User: The target is a glycolipid-binding domain-containing protein from Actinomycetes: MPRALLWDRMVEVGTDLSLVDLRADLLVARGQVVAAEPVAHACRYTLKTSDGFATDTLTVESEGAGWQREVRLERSGSSWRVTTSEQGKFGSVQLPGIVDPGRLAGVLDVDLEATALTNTLPIRRLGLLGAAPGTAHTVPIAWVRVPSLQVIPVEQTYTVIDEDTIRYSSGSFTADLTVDKDGFVVNYPGFASLIS

The starting minibinder is: GIIDRLLRYLEEIKREYEPTEPHEFLFRAYRGLLERFKASGDPEKFLKELKDLENALTFVHERRGYDPRVVREVYERLAAFFRANS

Computed backbone of the complex, before any changes:
Amino acid sequence: MPRALLWDRMVEVGTDLSLVDLRADLLVARGQVVAAEPVAHACRYTLKTSDGFATDTLTVESEGAGWQREVRLERSGSSWRVTTSEQGKFGSVQLPGIVDPGRLAGVLDVDLEATALTNTLPIRRLGLLGAAPGTAHTVPIAWVRVPSLQVIPVEQTYTVIDEDTIRYSSGSFTADLTVDKDGFVVNYPGFASLIS
Amino acid sequence: GIIDRLLRYLEEIKREYEPTEPHEFLFRAYRGLLERFKASGDPEKFLKELKDLENALTFVHERRGYDPRVVREVYERLAAFFRANS
Repeated sequence: MPRALLWDRMVEVGTDLSLVDLRADLLVARGQVVAAEPVAHACRYTLKTSDGFATDTLTVESEGAGWQREVRLERSGSSWRVTTSEQGKFGSVQLPGIVDPGRLAGVLDVDLEATALTNTLPIRRLGLLGAAPGTAHTVPIAWVRVPSLQVIPVEQTYTVIDEDTIRYSSGSFTADLTVDKDGFVVNYPGFASLIS
Repeated sequence: GIIDRLLRYLEEIKREYEPTEPHEFLFRAYRGLLERFKASGDPEKFLKELKDLENALTFVHERRGYDPRVVREVYERLAAFFRANS
């Protein structure tokens, strides 16, 4: 089922378009973000999952005035290969990628900071659509920062609140995501709203 | 209307702070919310969306370089103004 999802971004102001091919047990997407914060930049991404919505590959390119960065994350079983490239000078102390990809061992989901698309990955992989209220899972995640493209292993918790509300938690931060019947984010309070 | 008065009040609050880039970002975010509400917002949802913005700005404060207590203070002043005038 092809979909085009357009989010209006708040706080980190911009627009996020995802072009998604959703199937019963996998998702393939490509998308692009134009954003004003922290500096004006564009971000393009391609995402592919295996059967069961586990991430196979994520490729991200970020680009601004005089600089470009790219990261590719590729999963093979429980391990990950992370490759990067860079042209020009982005004024961040954070380098793209991750020094030790072994820290991603066992991770099945990516979280791309630029988009609400990737929140759907654990929601579908963990079977949260239609699960009983109170159902909760804490999972390891490969968090990809934007525009720097730094990759950080983190833990996130997803909790079913009701039929259209999933609570996202990371550290002390929590937000009640409104999702549609397919698990795509309709509202990420304070950060993103679906406009198409 | 109430949103135009809130926009003017926000500018008065902003003048109390040094005009640093982190403060400009913080106040730009609050102004953006008010402008959205002026255009098409539901007044019954204003306080909830203002709280959501306060939570989001607090979450990003280390990355953006401002004191999260400023975020909370601006939130409280705008919320109090809205309650007093609506």

Where do they meet?

Reply: Binder helices 2 and 3 cover a patch of target loops and strands, where hydrophobic Val11, Phe173 and Phe191 lie alongside acidic Glu12, Glu37 and Glu113. All structures and binding effects here are predictions rather than measurements. Each round mutates the parent, the best design so far.

User: What do Arg36Ser and Leu57Tyr do?

Reply: Arg36, in helix 2, forms a salt bridge with target Asp8 and touches Met10; Leu57, in helix 3, rests against target Val11. The variant ranks worse. Tyr57 adds a hydrogen bond to the Val11 backbone, but Ser36 loses contact. Either that loss or tyrosine's bulk could be responsible.

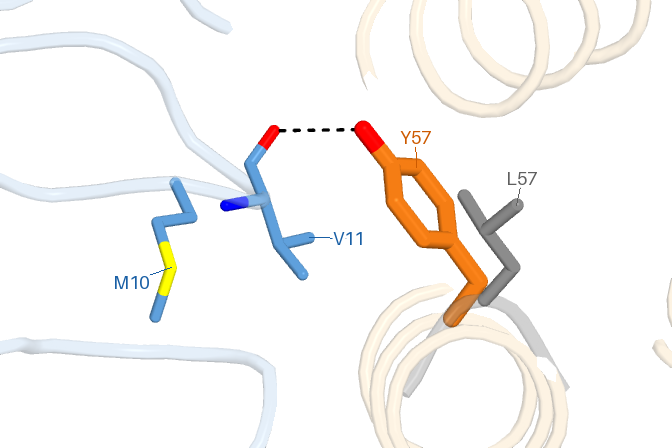
Leu57Tyr beside target Met10 and Val11, with the old side chain gray, the new orange and target residues blue. Here and below, any dashes link polar atoms that lie close in one sampled model; a bond that most other predictions lack is treated as absent in the text.

User: And Phe59His with Tyr66Trp?

Reply: Phe59, in helix 3, lies against target Phe173 and Phe191, while loop residue Tyr66 has no lasting target contact. Predicted binding is greatly improved, and this becomes the parent. His59 keeps both aromatic partners and Trp66 stays off the target. Binder Val60 now touches target Glu12, and binder Arg63 reaches target Trp143. The helix may sit better, but neither mutation can be credited alone.

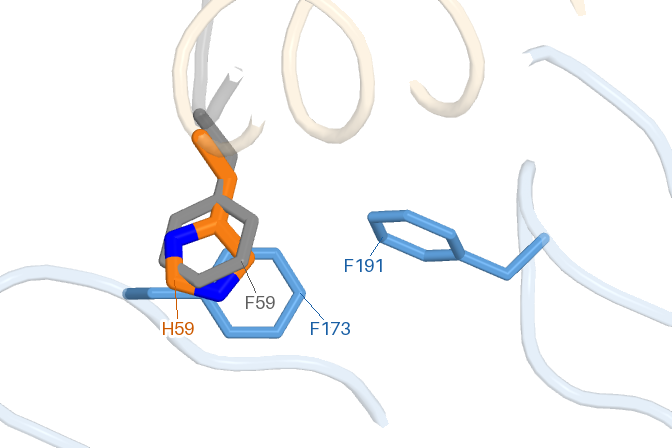
Phe59His beside target Phe173 and Phe191.

User: What about Ala56Arg and Arg63Ile?

Reply: Both are in helix 3. Ala56 nestles against target Gly190 and Phe191; Arg63 bridges to target Glu12 and Glu113 and leans on Trp143. Predicted affinity decreases. Arg56 pairs with Glu12, but Ile63 keeps only Trp143, and binder His59 and Val60 lose Phe191, suggesting crowding by the new arginine.

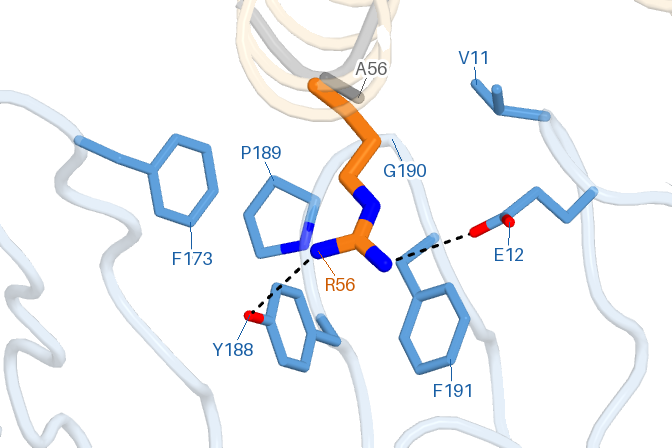
Ala56Arg among target Val11, Glu12, Gly190 and Phe191.

User: How does Asn55Leu fare?

Reply: Asn55, in helix 3, touches target Phe173 and hydrogen-bonds to the Thr174 backbone. The predicted loss is large. Leu55 holds neither contact, probably because a hydrocarbon side chain cannot replace the amide's bond to that strand.

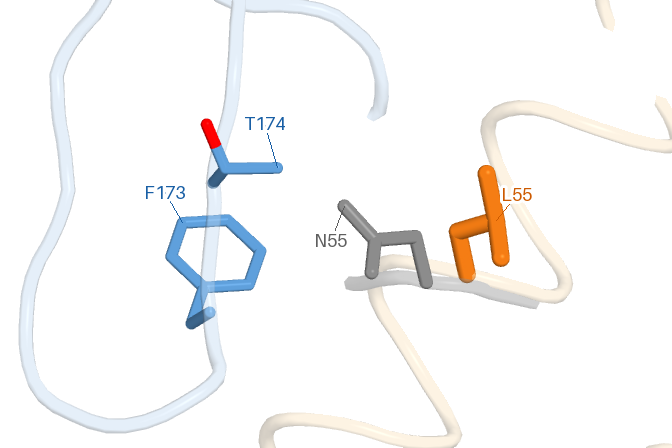
Asn55Leu beside target Phe173 and Thr174.

User: Ala56Asp with His59Arg?

Reply: Ala56 and His59 together cover target Phe173, Gly190 and Phe191. This round ranks far worse. The binder cannot be placed reliably, so its new contacts are unknown; putting charges against a largely nonpolar patch is a plausible cause.

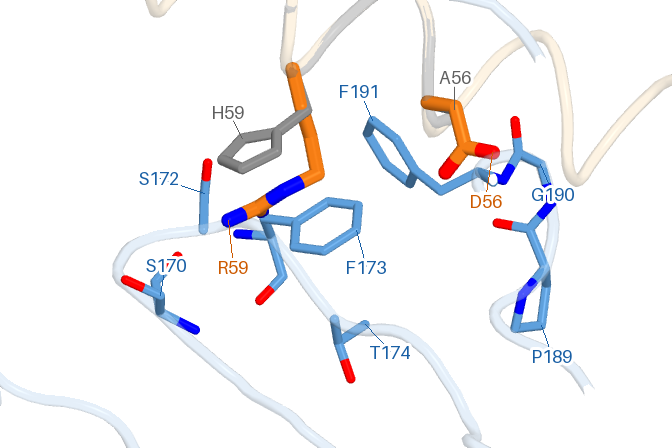
Ala56Asp and His59Arg overlaid on the parent's pose, near target Phe173, Gly190 and Phe191.

User: What happens with Glu18Pro?

Reply: Glu18 sits in a binder loop without a regular target partner. Predicted binding is essentially unchanged, and the parent stays. Pro18 also makes no contact, which likely explains the tolerance.

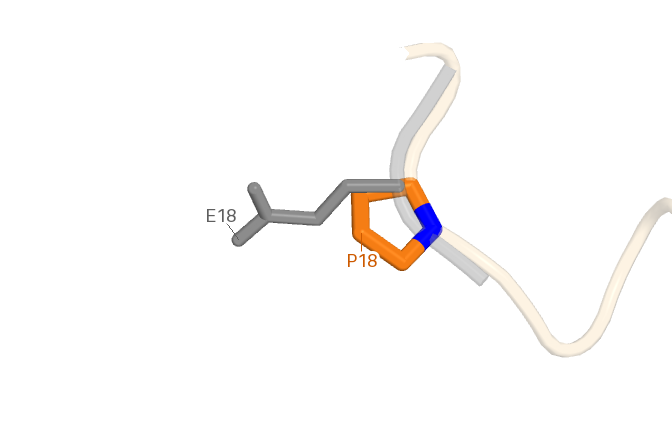
Glu18Pro, with no target residue near enough to draw.

User: And Phe37Met with Arg63Met?

Reply: Phe37, in helix 2, is off the interface, whereas Arg63 engages target Glu12, Glu113 and Trp143. The variant ranks about the same and is not kept. Met63 gives up the salt bridges but retains Trp143. Its flexible chain may fit well enough to compensate, unless Met37, still out of contact, offsets a loss.

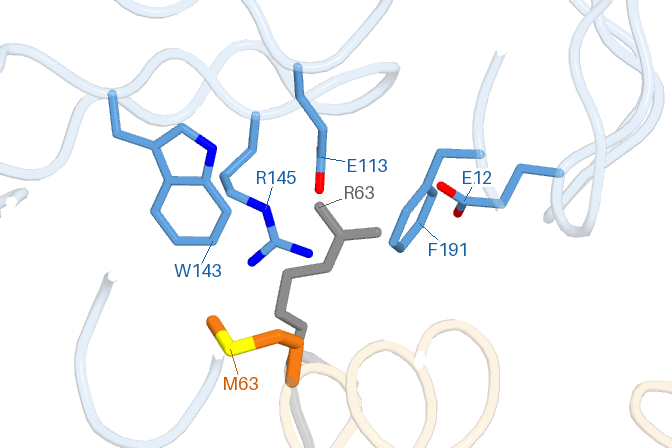
Arg63Met among target Glu12, Glu113 and Trp143.

User: What of Leu57Ala and Arg77Ala?

Reply: Leu57 contacts target Val11; Arg77, in helix 4, has no stable target contact. Predicted affinity increases, and both mutations carry forward. Ala77 remains off the interface and Ala57 only grazes Val11, but binder Ala56 now reaches that valine. Less bulk may let the helix settle closer.

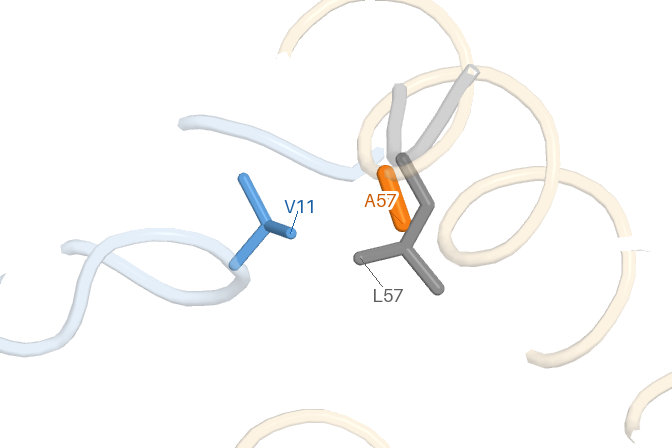
Leu57Ala beside target Val11.

User: How about Arg63Pro and Arg64Lys?

Reply: Arg63 holds target Glu12, Glu113 and Trp143; its helix neighbour Arg64 pairs with target Glu12 and touches Pro38. Predicted binding is reduced. Lys64 bridges to target Glu12 and Glu37, but Pro63 loses contact, and binder Asn55 loses its bond to target Thr174. Proline probably distorts the helix.

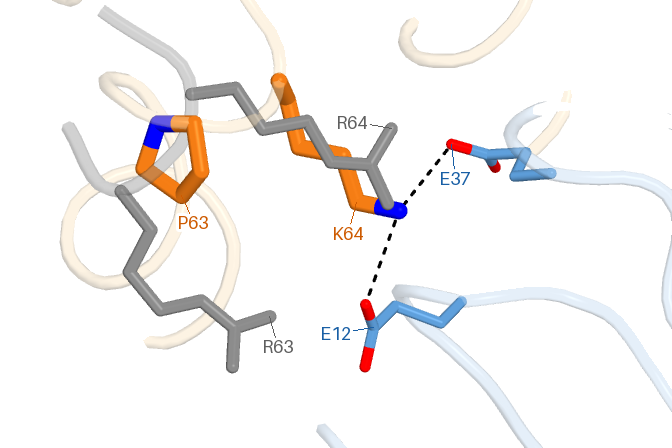
Arg63Pro and Arg64Lys near target Glu12 and Glu37, with the parent overlaid on the new pose.

User: And Ala56Arg with Arg63Tyr?

Reply: Ala56 fits against target Val11, Gly190 and Phe191, and Arg63 has the same partners as before. The result is a large predicted loss. Arg56 gains bonds to target Glu12 and Tyr188, while Tyr63 lies on target Trp143 and Arg145 without salt bridges. Binder His59 and Val60 again lose Phe191, consistent with crowding, though tyrosine may contribute.

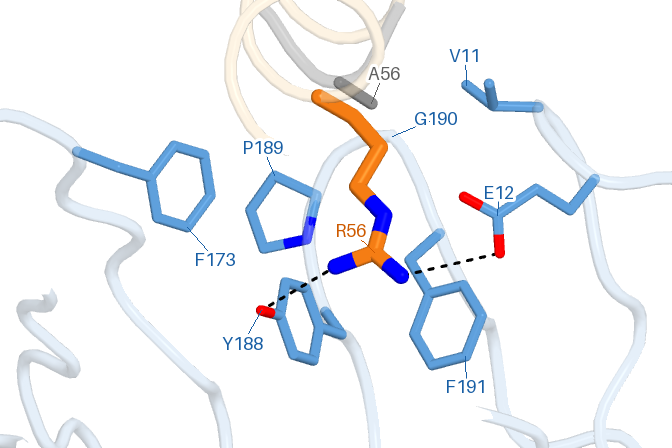
Ala56Arg among target Glu12, Tyr188 and Phe191.

User: What do Asp52Glu and Arg64Ala do?

Reply: Asp52, in helix 3, touches target Pro189, and Arg64 meets target Glu12 and Pro38. The pair ranks worse. Glu52 preserves its contact while Ala64 has none, so losing the arginine is the likelier cause.

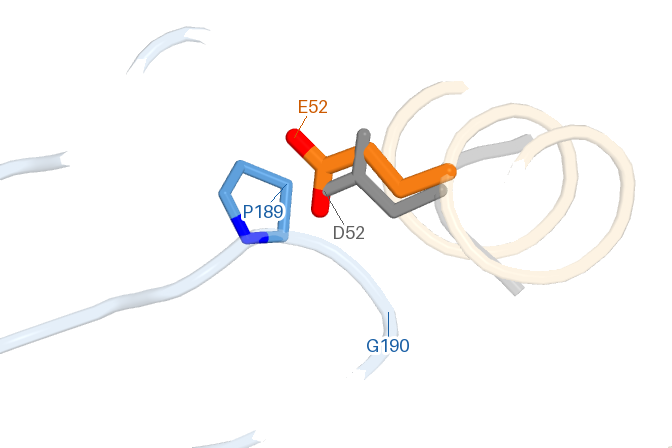
Asp52Glu beside target Pro189 and Gly190.

User: Glu62Phe with Arg63Lys?

Reply: Glu62, in helix 3, just brushes target Ser172; Arg63 spans target Glu12 and Glu113 beside Trp143. Predicted affinity decreases. Phe62 finds no partner, and Lys63 keeps Glu113 and Trp143 but misses Glu12. Since the methionine variant tolerates losing both bridges, an exposed Phe62 may share the blame.

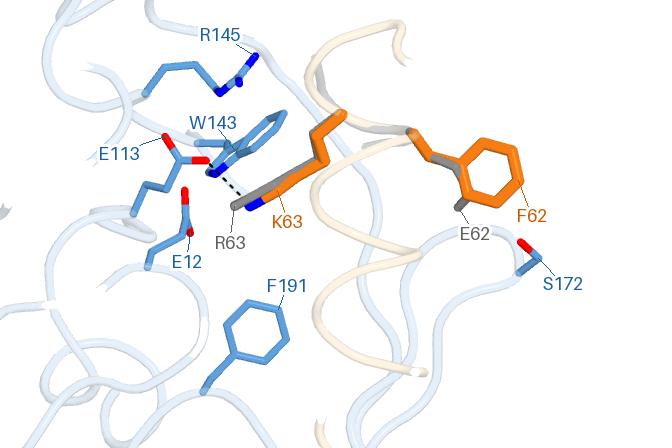
Glu62Phe and Arg63Lys near target Glu12, Glu113, Trp143 and Ser172.

User: What does Ala57Leu do alone?

Reply: Ala57 makes only glancing contact with target Val11. Restoring leucine reduces predicted binding. Leu57 regains Val11 while binder Ala56 loses it. With Ala77 still present, this isolates the benefit of alanine at 57, which seemingly leaves its neighbour room to approach.

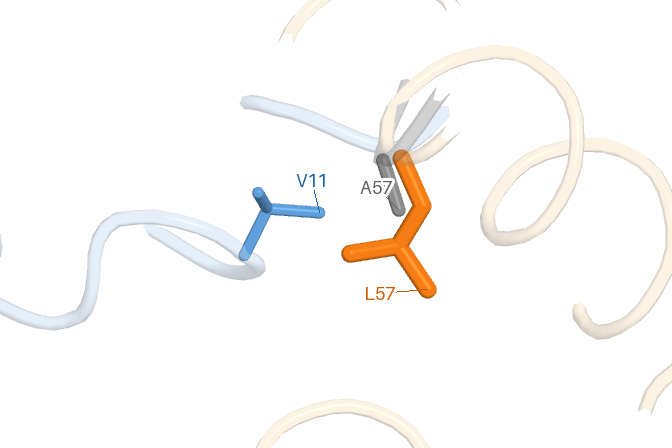
Ala57Leu beside target Val11.

User: And Phe25Trp with Arg63Leu?

Reply: Phe25, in helix 2, lies across target Val11, Glu12 and Glu37; Arg63 meets target Glu12, Glu113 and Trp143. This round brings a predicted loss. Trp25 drops Glu12, and Leu63 retains only Trp143. Reduced contact with the acidic patch may matter, but the two effects cannot be separated.

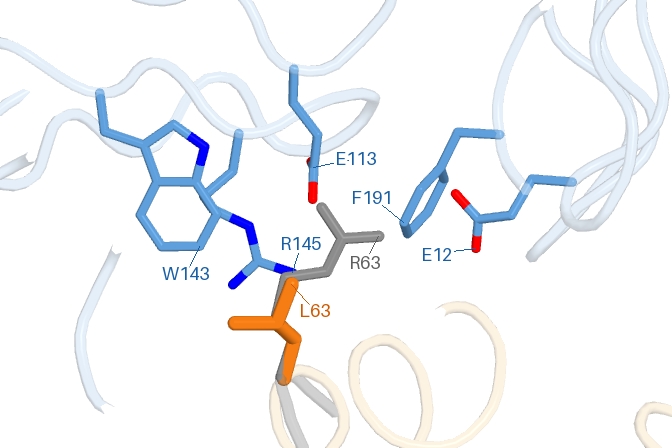
Arg63Leu among target Glu12, Glu113 and Trp143.

User: How does Leu53Thr fare?

Reply: Leu53, in helix 3, presses against target Val11. The variant ranks better and becomes the parent. Thr53 scarcely reaches Val11, but binder Ala29 now contacts it, and binder Arg63 gains a backbone hydrogen bond to target Arg145. A smaller side chain again seems to permit a closer fit.

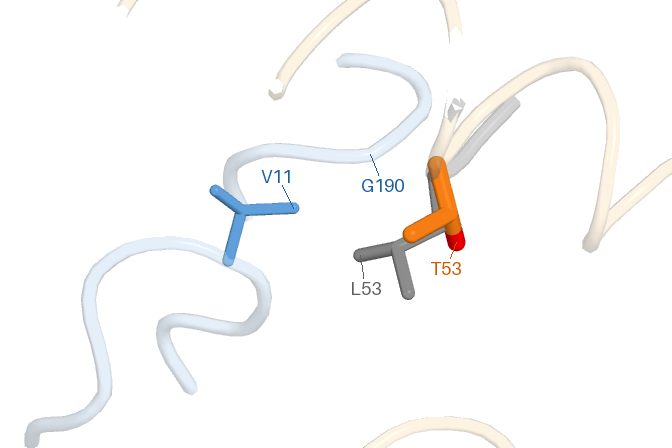
Leu53Thr beside target Val11 and Gly190.

User: What about Asn55Leu with Val60Thr?

Reply: Asn55 engages target Phe173 and Thr174; Val60, on the same helix, touches target Glu12 and Phe191. Predicted affinity decreases sharply. Thr60 hydrogen-bonds to Glu12 but leaves Phe191, while Leu55 only skims Phe173 and loses the backbone bond. Asn55Leu alone ranks far worse, so it could explain this result.

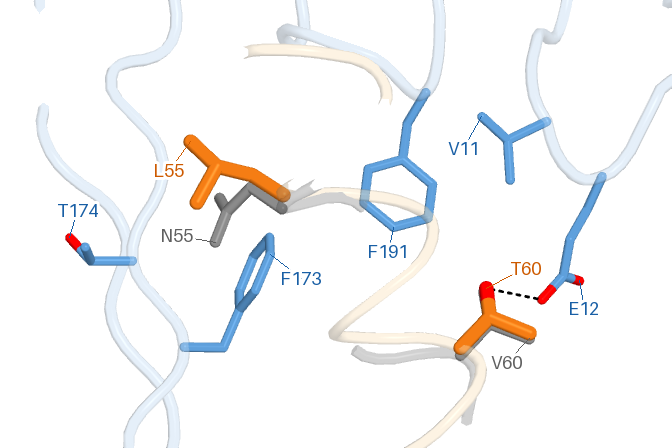
Asn55Leu and Val60Thr near target Glu12, Phe173, Thr174 and Phe191.

User: Which design ranks best overall?

Reply: The one carrying Leu53Thr, Leu57Ala, Phe59His, Tyr66Trp and Arg77Ala. It ranks far better than the start and has a confidently predicted interface: GIIDRLLRYLEEIKREYEPTEPHEFLFRAYRGLLERFKASGDPEKFLKELKDTENAATHVHERRGWDPRVVREVYEALAAFFRANS

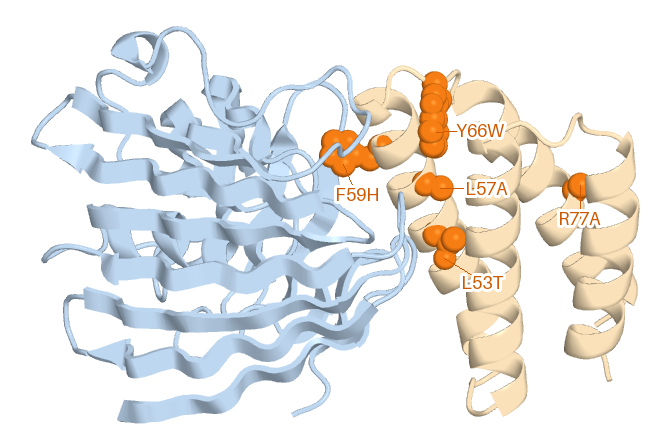
The final complex, with the target pale blue, the binder pale orange and side chains differing from the start as orange spheres.

User: What does this target want from a binder?

Reply: The predictions favor a closely seated helix 3: Asn55 bonding to the target Thr174 backbone, small Ala56 against target Val11 and Gly190, and His59 and Val60 covering target Phe191. Beside target Val11, they prefer threonine at binder position 53 and alanine at 57 to the bulkier leucine.

Binder Arg28, Arg63 and Arg64 complement the target's glutamates, although methionine at 63 appears tolerable alongside Phe37Met. Binder Phe25 and Ala29 add nonpolar contact from helix 2.

The clearest thing to avoid is leucine at 55. Paired mutations also argue, less directly, against charged residues at 56, proline at 63 and shortening Arg64 to alanine. Several variants gain a polar bond yet rank worse, so the predictions favor preserving the overall fit when adding contacts.